Substitutions in a minibinder against a bacterial M23 family metallopeptidase

The starting design was a 76-residue minibinder whose two helices lay against a largely hydrophobic surface of a bacterial M23 family metallopeptidase. All structures and binding outcomes here were computed, and none was checked by experiment.

Target sequence: MYFKKLNFIILLFFILSCKNPYLFNPVFNPSMPELNSLPIKESDVAWMQPFGNVDYGTKTAYHSGFDFGMKTAITPFYSCGDGVVSEVNYNTGEGLPGTNYRIVIQVSARVFLDYHFEIGGSVSEEQRKQNIFVKQGDYIKAGTKIANLISLVDYAHVDFGIKLDESRNQCPLIFFSKDTASKLENLFDSVEKRPVRDNLCE

Starting design: SAYRKSLESVLKVFIEDLEAYIANLDFAIDFYEDLTNSDDNDEIFKKLAKIAIKILRRNIKISKKSIAKLERKLAE

Folding the sequences together gives this model.
């Protein structure tokens, strides 16, 4: 295989323009993320639901993320990592009234942050758009405010998941730094649990 | 436990990914080394290739450190 000298020089400049090859585009990073930012301020959380096989009393069912229930009617949420916004859906079902919205952020080659905003009722498309601050394709940093949850009822929440390869939900704690994972565990210990369980991931 | 098994599976996925990435970087380094040894290329071209090699080697070192960290977690 050969290149013409000009084509090679263009390719070489492309490679050499980046001191950190992942800083330019985190979606090519093959490494396991170590997230250092929470998706929500700890003081804003009223209740949580844990991940995995959850005993609801009458049945056991799989829960694919953490639920964060809110103290207030409008609550900001944040990206846990540097990444690219891979999806913004103003309505989680096409044509359905605005009861939910979704944001997905790709933080590495294989890892996606998945925020399902479940408002517990219907608001206008305009109100949903006014509470979403990112769009598909945006490059964002950890700590960026991505949306508000509009909380219409006590059970309104964000279902926060972390996916491997867009489809395989994992215990989200796996991808956080030790210190940040401890903050999530301590938060879970301190708030109302729906349902009661000792650990966020079992 | 189910949690520990899930964690170990994820750690192994990333170790394999980083090993494949390192192999790809080694291949790219070989490509650039061949270019620095070619008499057909001017000095600026060879200098840029040497800079690329240095960057690629740094990324291999970083990736090997990441593998070592994941292997320690896997051994816990």
């Amino acid at each position: 295989m050969y290149f013409k000298k000009l084509n090679f020089i263009i390719l070489l400049f492309f490679i050499l323009s980046c001191k950190n090859p992942y800083l330019f585009n985190p979606v090519f990073n093959p490494s396991m993320p170590e997230l250092n930012s929470l998706p929500i301020k700890e003081s804003d959380v009223a209740w949580m639901q844990p991940f995995g096989n959850v005993d609801y009393g009458t049945k056991t069912a799989y829960h694919s993320g953490f639920d964060f229930g809110m103290k207030t009617a409008i609550t900001p949420f944040y990206s846990c990592g540097d990444g690219v916004v891979s999806e913004v859906n103003y309505n989680t079902g096409e044509g359905l009234p605005g009861t939910n919205y979704r944001i997905v952020i790709q933080v590495s080659a294989r890892v996606f942050l998945d925020y399902h905003f479940e408002i517990g009722g219907s608001v206008s498309e305009e109100q949903r758009k006014q509470n979403i601050f990112v769009k598909q394709g945006d490059y964002i940093k950890a700590g960026t405010k991505i949306a508000n949850l509009i909380s219409l009822v006590d059970y309104a929440h964000v279902d926060f998941g972390i996916k491997l390869d867009e489809s395989r939900n994992q215990c989200p704690l796996i991808f956080f730094s030790k210190d940040t994972a401890s903050k999530l565990e301590n938060l879970f210990d301190s708030v109302e649990k729906r349902p009661v369980r000792d650990n966020l991931c079992e | 436990s189910a949690y520990r098994k899930s964690l170990e599976s994820v750690l192994k996925v990333f170790i394999e990914d980083l090993e494949a990435y390192i192999a790809n970087l080694d291949f790219a380094i070989d490509f650039y080394e061949d270019l620095t040894n070619s008499d057909d290329n001017d000095e600026i071209f060879k200098k840029l290739a040497k800079i690329a090699i240095k960057i690629l080697r740094r990324n291999i070192k970083i990736s090997k450190k990441s593998i070592a960290k994941l292997e320690r977690k896997l051994a816990e």

The binder's first helix ran from target Cys201 and Ile174 past the Pro30–Met32 loop, forming a salt bridge with target Arg110. Residues around the binder's turn covered target Phe8, and its second helix returned to target Met32 and Glu34. Each step substituted binder residues in the running best and was compared with it.

Step 1 combined p.Tyr3Ser, p.Phe45Leu and p.Lys69Phe. Tyr3 had rested on target Cys171, Ile174 and Cys201, Phe45 had covered target Phe8 and Ile9, and Lys69 had paired with target Glu34. The variant was predicted to bind more weakly and was dropped. No reliable pose emerged, though losing two rings and a salt bridge could explain the decline.

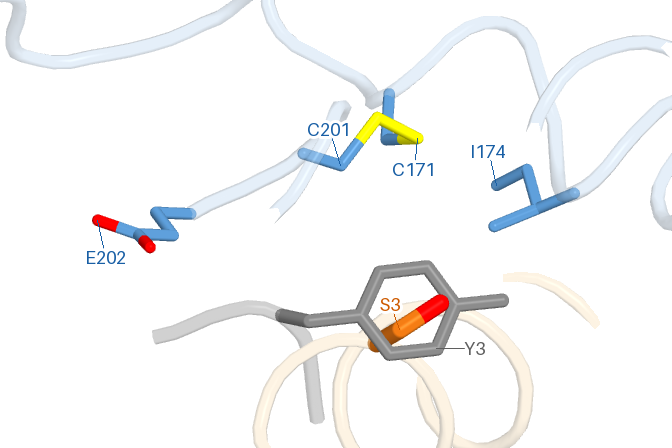
The p.Tyr3Ser site near target Cys171, Ile174 and Cys201, with the old side chain gray, the new one orange and target residues blue. Throughout, dashed lines are the polar contacts of just the one model drawn; the text goes by what most predictions agree on, which may be fewer bonds.

Step 2 tried p.Phe45Leu alone, replacing the ring on target Phe8 and Ile9. Predicted binding was about unchanged, so the starting design stayed. Leucine only grazed target Asn7, but the binder shifted and its Ile55 met target Cys18, perhaps compensating. This cast suspicion on the other substitutions of step 1.

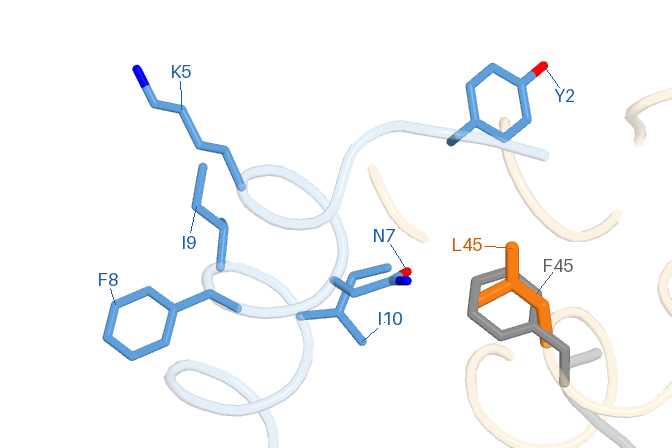
The p.Phe45Leu site beside target Asn7, Phe8 and Ile9.

Step 3 introduced p.Val10Leu, p.Val13Leu and p.Leu18Phe. Val10 had sat among target Met32, Gln170, Ile174 and Phe175, Val13 had brushed target Arg110 and Leu164, and Leu18 had lain on target Pro30 and Ser31. The set was predicted to weaken binding and was discarded. Leu13 settled on target Arg110 and Phe18 kept the old partners, but Leu10 lost target Met32 and binder Leu7 left target Ile174. The added bulk may have displaced the helix.

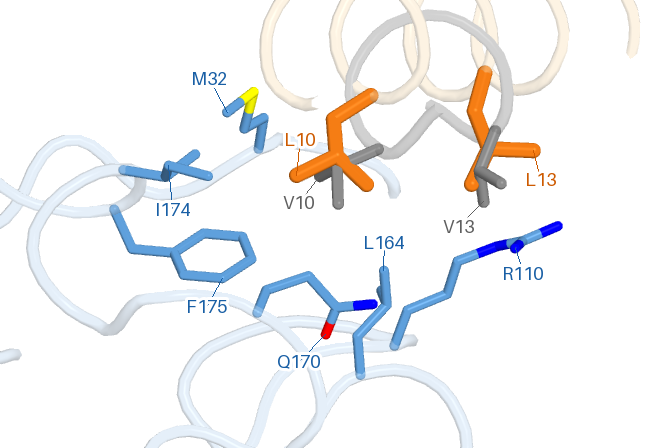
The p.Val10Leu and p.Val13Leu sites with target Met32, Arg110, Gln170 and Ile174.

In step 4, p.Ala52Leu enlarged a residue that had scarcely reached target Leu12. It was predicted to be harmless, and the running best stood. Leucine met target Ile15 and the shifted pose added contacts elsewhere, which did not explain the lack of gain.

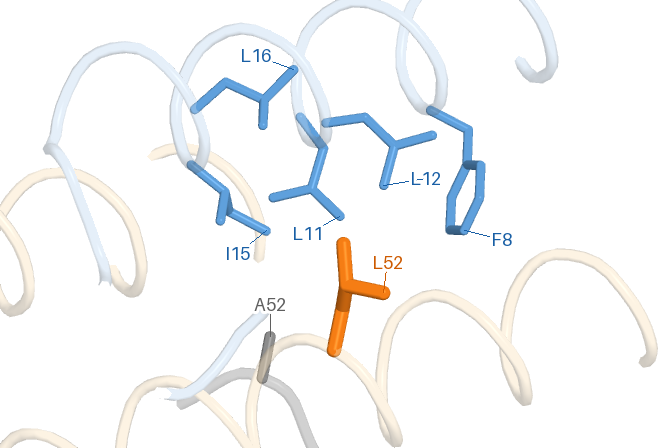
The p.Ala52Leu site near target Leu12 and Ile15.

Step 5 made p.Asn59Phe, at a position without a steady target partner. This was predicted to strengthen binding and gave a new running best. The ring lay on target Pro21 and Tyr22, and binder Ile62 also reached that proline. The added hydrophobic packing probably outweighed binder Phe14 losing target Phe175.

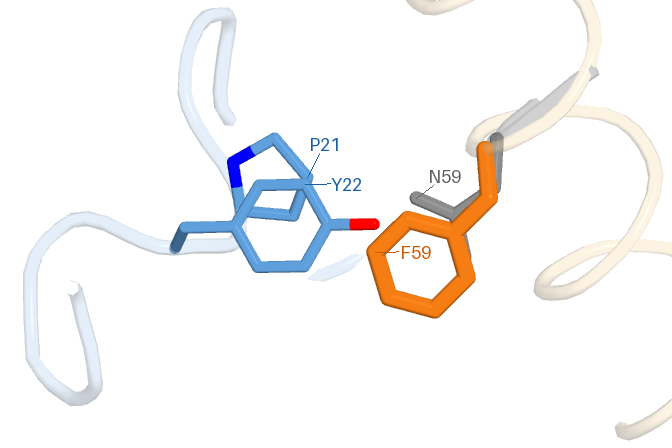
The p.Asn59Phe site with target Pro21 and Tyr22, the old binder overlaid on the new pose.

Step 6 brought p.Leu7Asn, p.Leu11Ile and p.Phe14Ser. Leu7 had touched target Ile174, Leu11 target Met32, and Phe14 target Ser31, Met32 and Leu164. Predicted binding weakened greatly, and the variant was rejected. It had no dependable pose, plausibly because small polar side chains could not cover this hydrophobic surface.

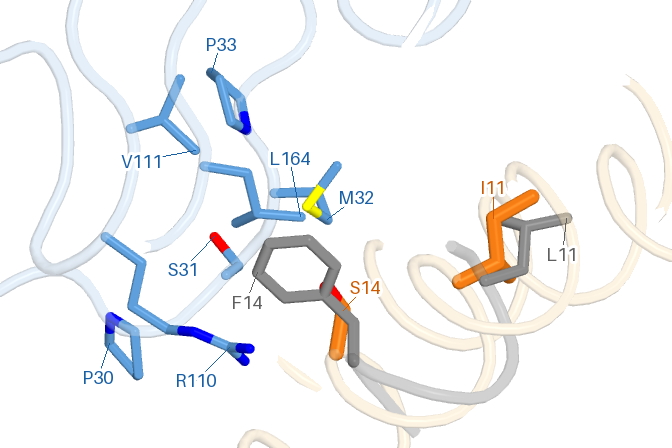
The p.Phe14Ser and p.Leu11Ile sites near target Ser31, Met32 and Leu164.

Step 7 joined p.Ser6Ala, p.Phe14Tyr and p.Leu48Phe. Ser6 had hydrogen-bonded to target Gln170, Phe14 had lain on target Ser31, Met32 and Leu164, and Leu48 had met target Phe8. Together they were predicted to be harmful and were not kept. Both new rings retained the old partners, whereas Ala6 merely skimmed target Ile174, making the lost serine hydroxyl a likely but unproven cause.

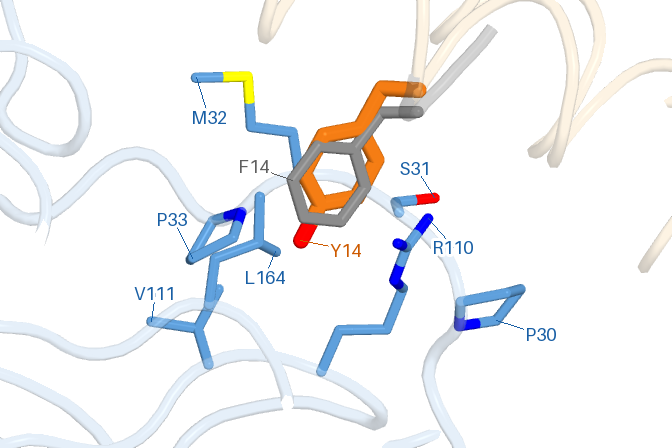
The p.Phe14Tyr site near target Ser31, Met32 and Leu164.

Step 8 combined p.Phe14Tyr with p.Lys69Gln and the reversion p.Phe59Asn. Phe14 had packed against target Ser31, Met32 and Leu164, Lys69 had paired with target Glu34, and Phe59 had covered target Pro21 and Tyr22. This variant was predicted to bind far more tightly and became the running best. Tyr14 hydrogen-bonded to the backbone of target Ser31, Asn59 met target Pro30, and Gln69 lay on target Met32. The binder also shifted, trading some hydrophobic contacts for Ala2 packing against target Phe51 and a backbone hydrogen bond from Ala2 to target Cys201. The new seating probably mattered, but no single substitution could be credited: tyrosine had not formed that hydrogen bond in step 7.

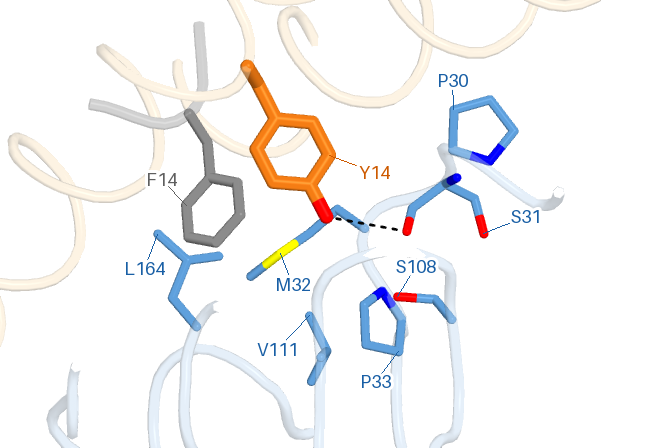
The p.Phe14Tyr site with target Pro30, Ser31 and Met32, the old binder overlaid on the new pose.

Step 9 tested p.Ser9Asp, p.Phe45Met and p.Arg58Glu. Ser9 had grazed target Gln170, Phe45 had covered target Lys5, Phe8 and Ile9, and Arg58 had lacked a steady partner. The combination was predicted to be very harmful and was set aside. Met45 lost target Ile9, the acids gained nothing, and binder Tyr14 lost its hydrogen bond. Altered charge or packing may have unseated the binder.

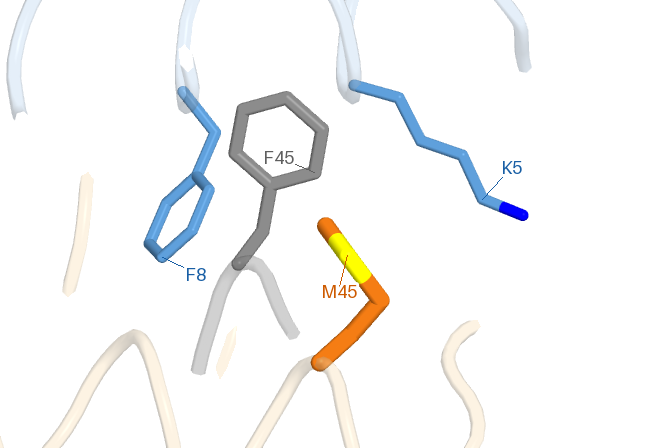
The p.Phe45Met site with target Lys5 and Phe8, the old binder overlaid on the new pose.

Step 10 applied p.Leu7Val, p.Phe45Ser and p.Leu48Asn. Leu7 had touched target Ile174, Phe45 target Lys5, Phe8 and Ile9, and Leu48 target Phe8 and Leu12. Weaker binding was predicted, so the running best remained. Val7 kept its partner, but neither polar replacement held a contact, and binder Ala2 lost its hold. Uncovering the target's hydrophobic helix was the likely cost.

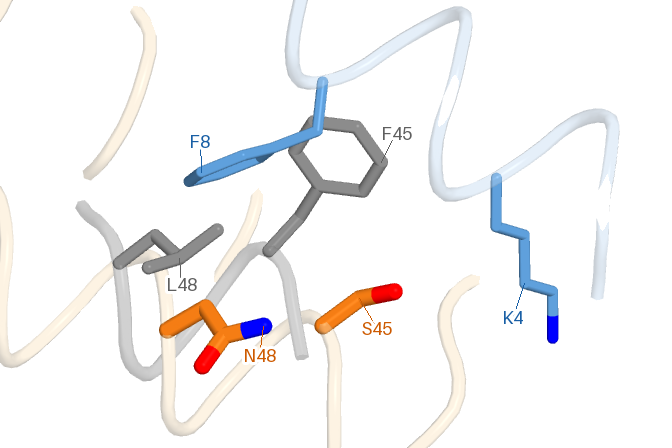
The p.Phe45Ser and p.Leu48Asn sites near target Lys4 and Phe8, the old binder overlaid on the new pose.

Step 11 comprised p.Tyr3Arg, p.Tyr14Phe and p.Asp34Glu. Tyr3 had packed on target Cys171, Leu173 and Ile174 and bonded to target Cys201 through its backbone. Tyr14 had hydrogen-bonded to target Ser31, and Asp34 had paired with target Lys4. The variant was predicted to bind much more weakly and was dropped. Arg3 kept target Leu173 and found target Glu185, and Phe14 packed broadly, but Glu34 had no steady partner. The new contacts apparently could not replace the lost hydrogen bonds and salt bridge.

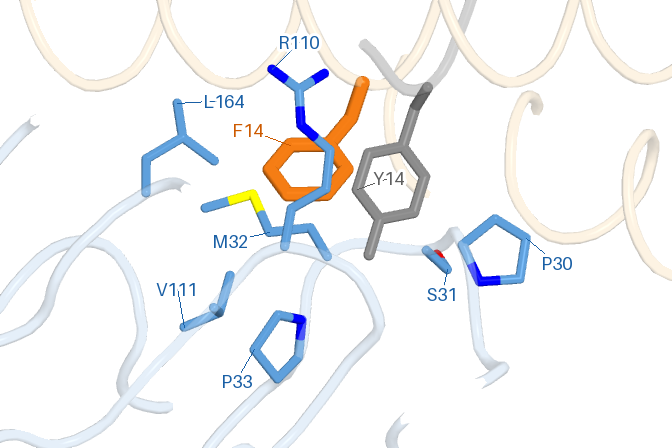
The p.Tyr14Phe site among target Pro30, Ser31, Met32, Val111 and Leu164.

In step 12, p.Ser6Leu replaced a serine tucked against target Ile174 and hydrogen-bonded to target Gln170 and the Cys171 backbone. This was predicted to weaken binding sharply and was rejected. Leucine hardly touched target Asn169 and Cys171, and binder Ala2 came away from target Cys201. Together with step 7, this suggested a snug site that needed a hydroxyl.

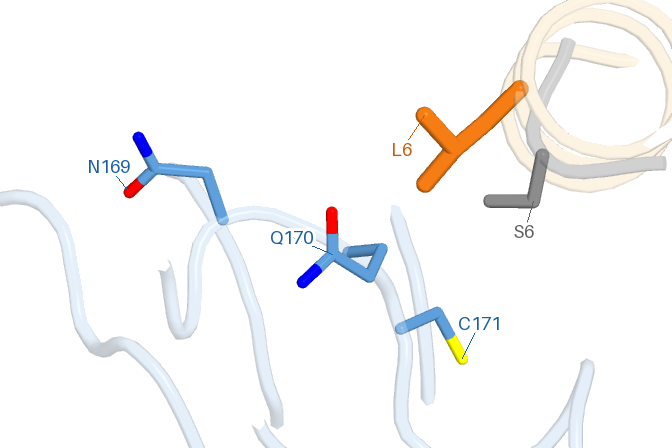
The p.Ser6Leu site with target Asn169, Gln170 and Cys171, the old binder overlaid on the new pose.

Step 13 made p.Asp17Ser, replacing the acid paired with target Arg110. Predicted binding hardly moved, and the aspartate was retained. Serine hydrogen-bonded to the same arginine, so a neutral polar partner seemed sufficient, even though binder Ser6 lost its bond to target Gln170.

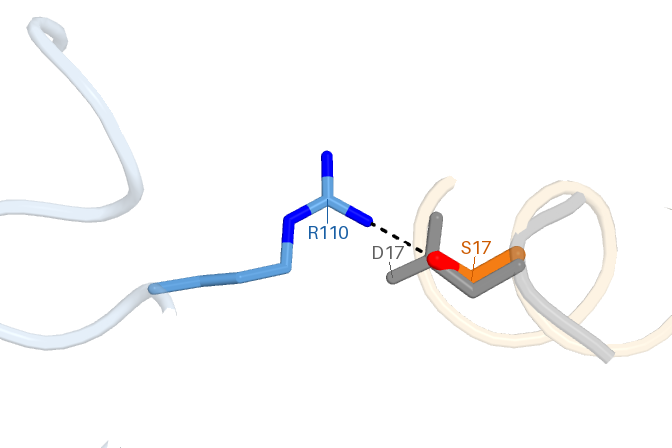
The p.Asp17Ser site beside target Arg110.

Step 14 tried p.Ser66Thr, where serine had nestled against target Met32 and hydrogen-bonded to its backbone. The substitution was predicted to be harmful and was discarded. Threonine only brushed target Ser31 and Met32, while binder Val10, Tyr14 and Tyr21 each lost an interaction with that loop. The extra methyl group probably crowded it.

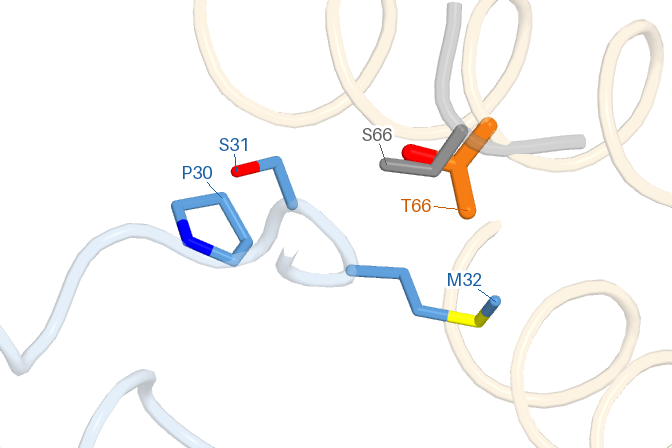
The p.Ser66Thr site beside target Pro30, Ser31 and Met32.

Step 15 introduced p.Asn24His, where asparagine had rested on target Leu11. Much weaker binding was predicted, leaving the running best in place. Histidine barely reached target Phe14 and Lys19, and the binder shifted, losing its Tyr14 hydrogen bond and its Tyr21 contact with target Pro30. The larger ring may not have fitted the original pose.

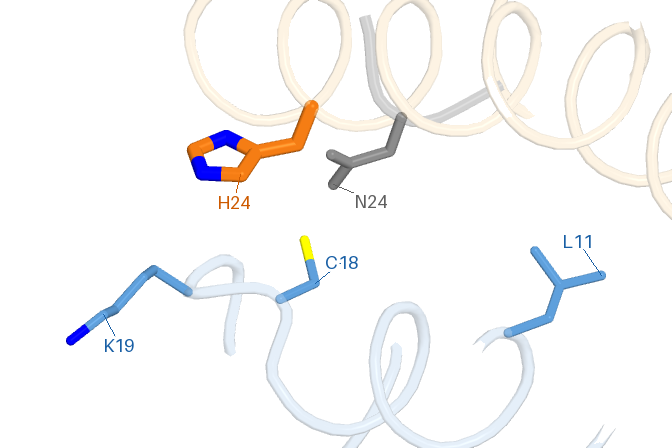
The p.Asn24His site near target Leu11, Cys18 and Lys19.

The overall best came from step 8 and was predicted to bind far more tightly than the start, with a confidently modelled interface. Because position 59 had reverted, it differed only by p.Phe14Tyr and p.Lys69Gln.

Final design: SAYRKSLESVLKVYIEDLEAYIANLDFAIDFYEDLTNSDDNDEIFKKLAKIAIKILRRNIKISKKSIAQLERKLAE

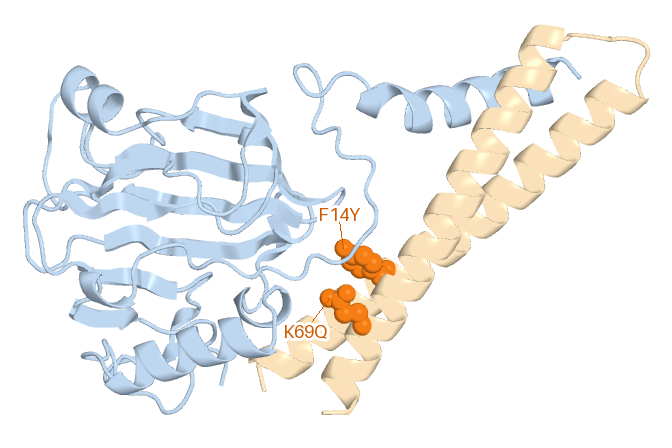
The whole final complex, with the target pale blue, the binder pale orange and side chains that differ from the start as orange spheres.

The predictions favored a binder seated closely on three parts of this target. Around target Gln170, Ile174 and Cys201, they favored backbone hydrogen bonds from binder Ala2 and Tyr3, a small hydroxyl at position 6, and hydrophobic side chains at 7 and 10. At the target's Pro30–Met32 loop, they favored binder Ser66 and, as a combination, Tyr14, Asn59 and Gln69, while position 17 could meet target Arg110 with either aspartate or serine. Around target Phe8, they favored hydrophobic cover from binder positions 45 and 48, bordered by aspartates facing target Lys4 and Lys5. They argued against added bulk at binder positions 6, 24 and 66, the clearest lesson because each was tested alone, and against small polar replacements for the hydrophobic contacts.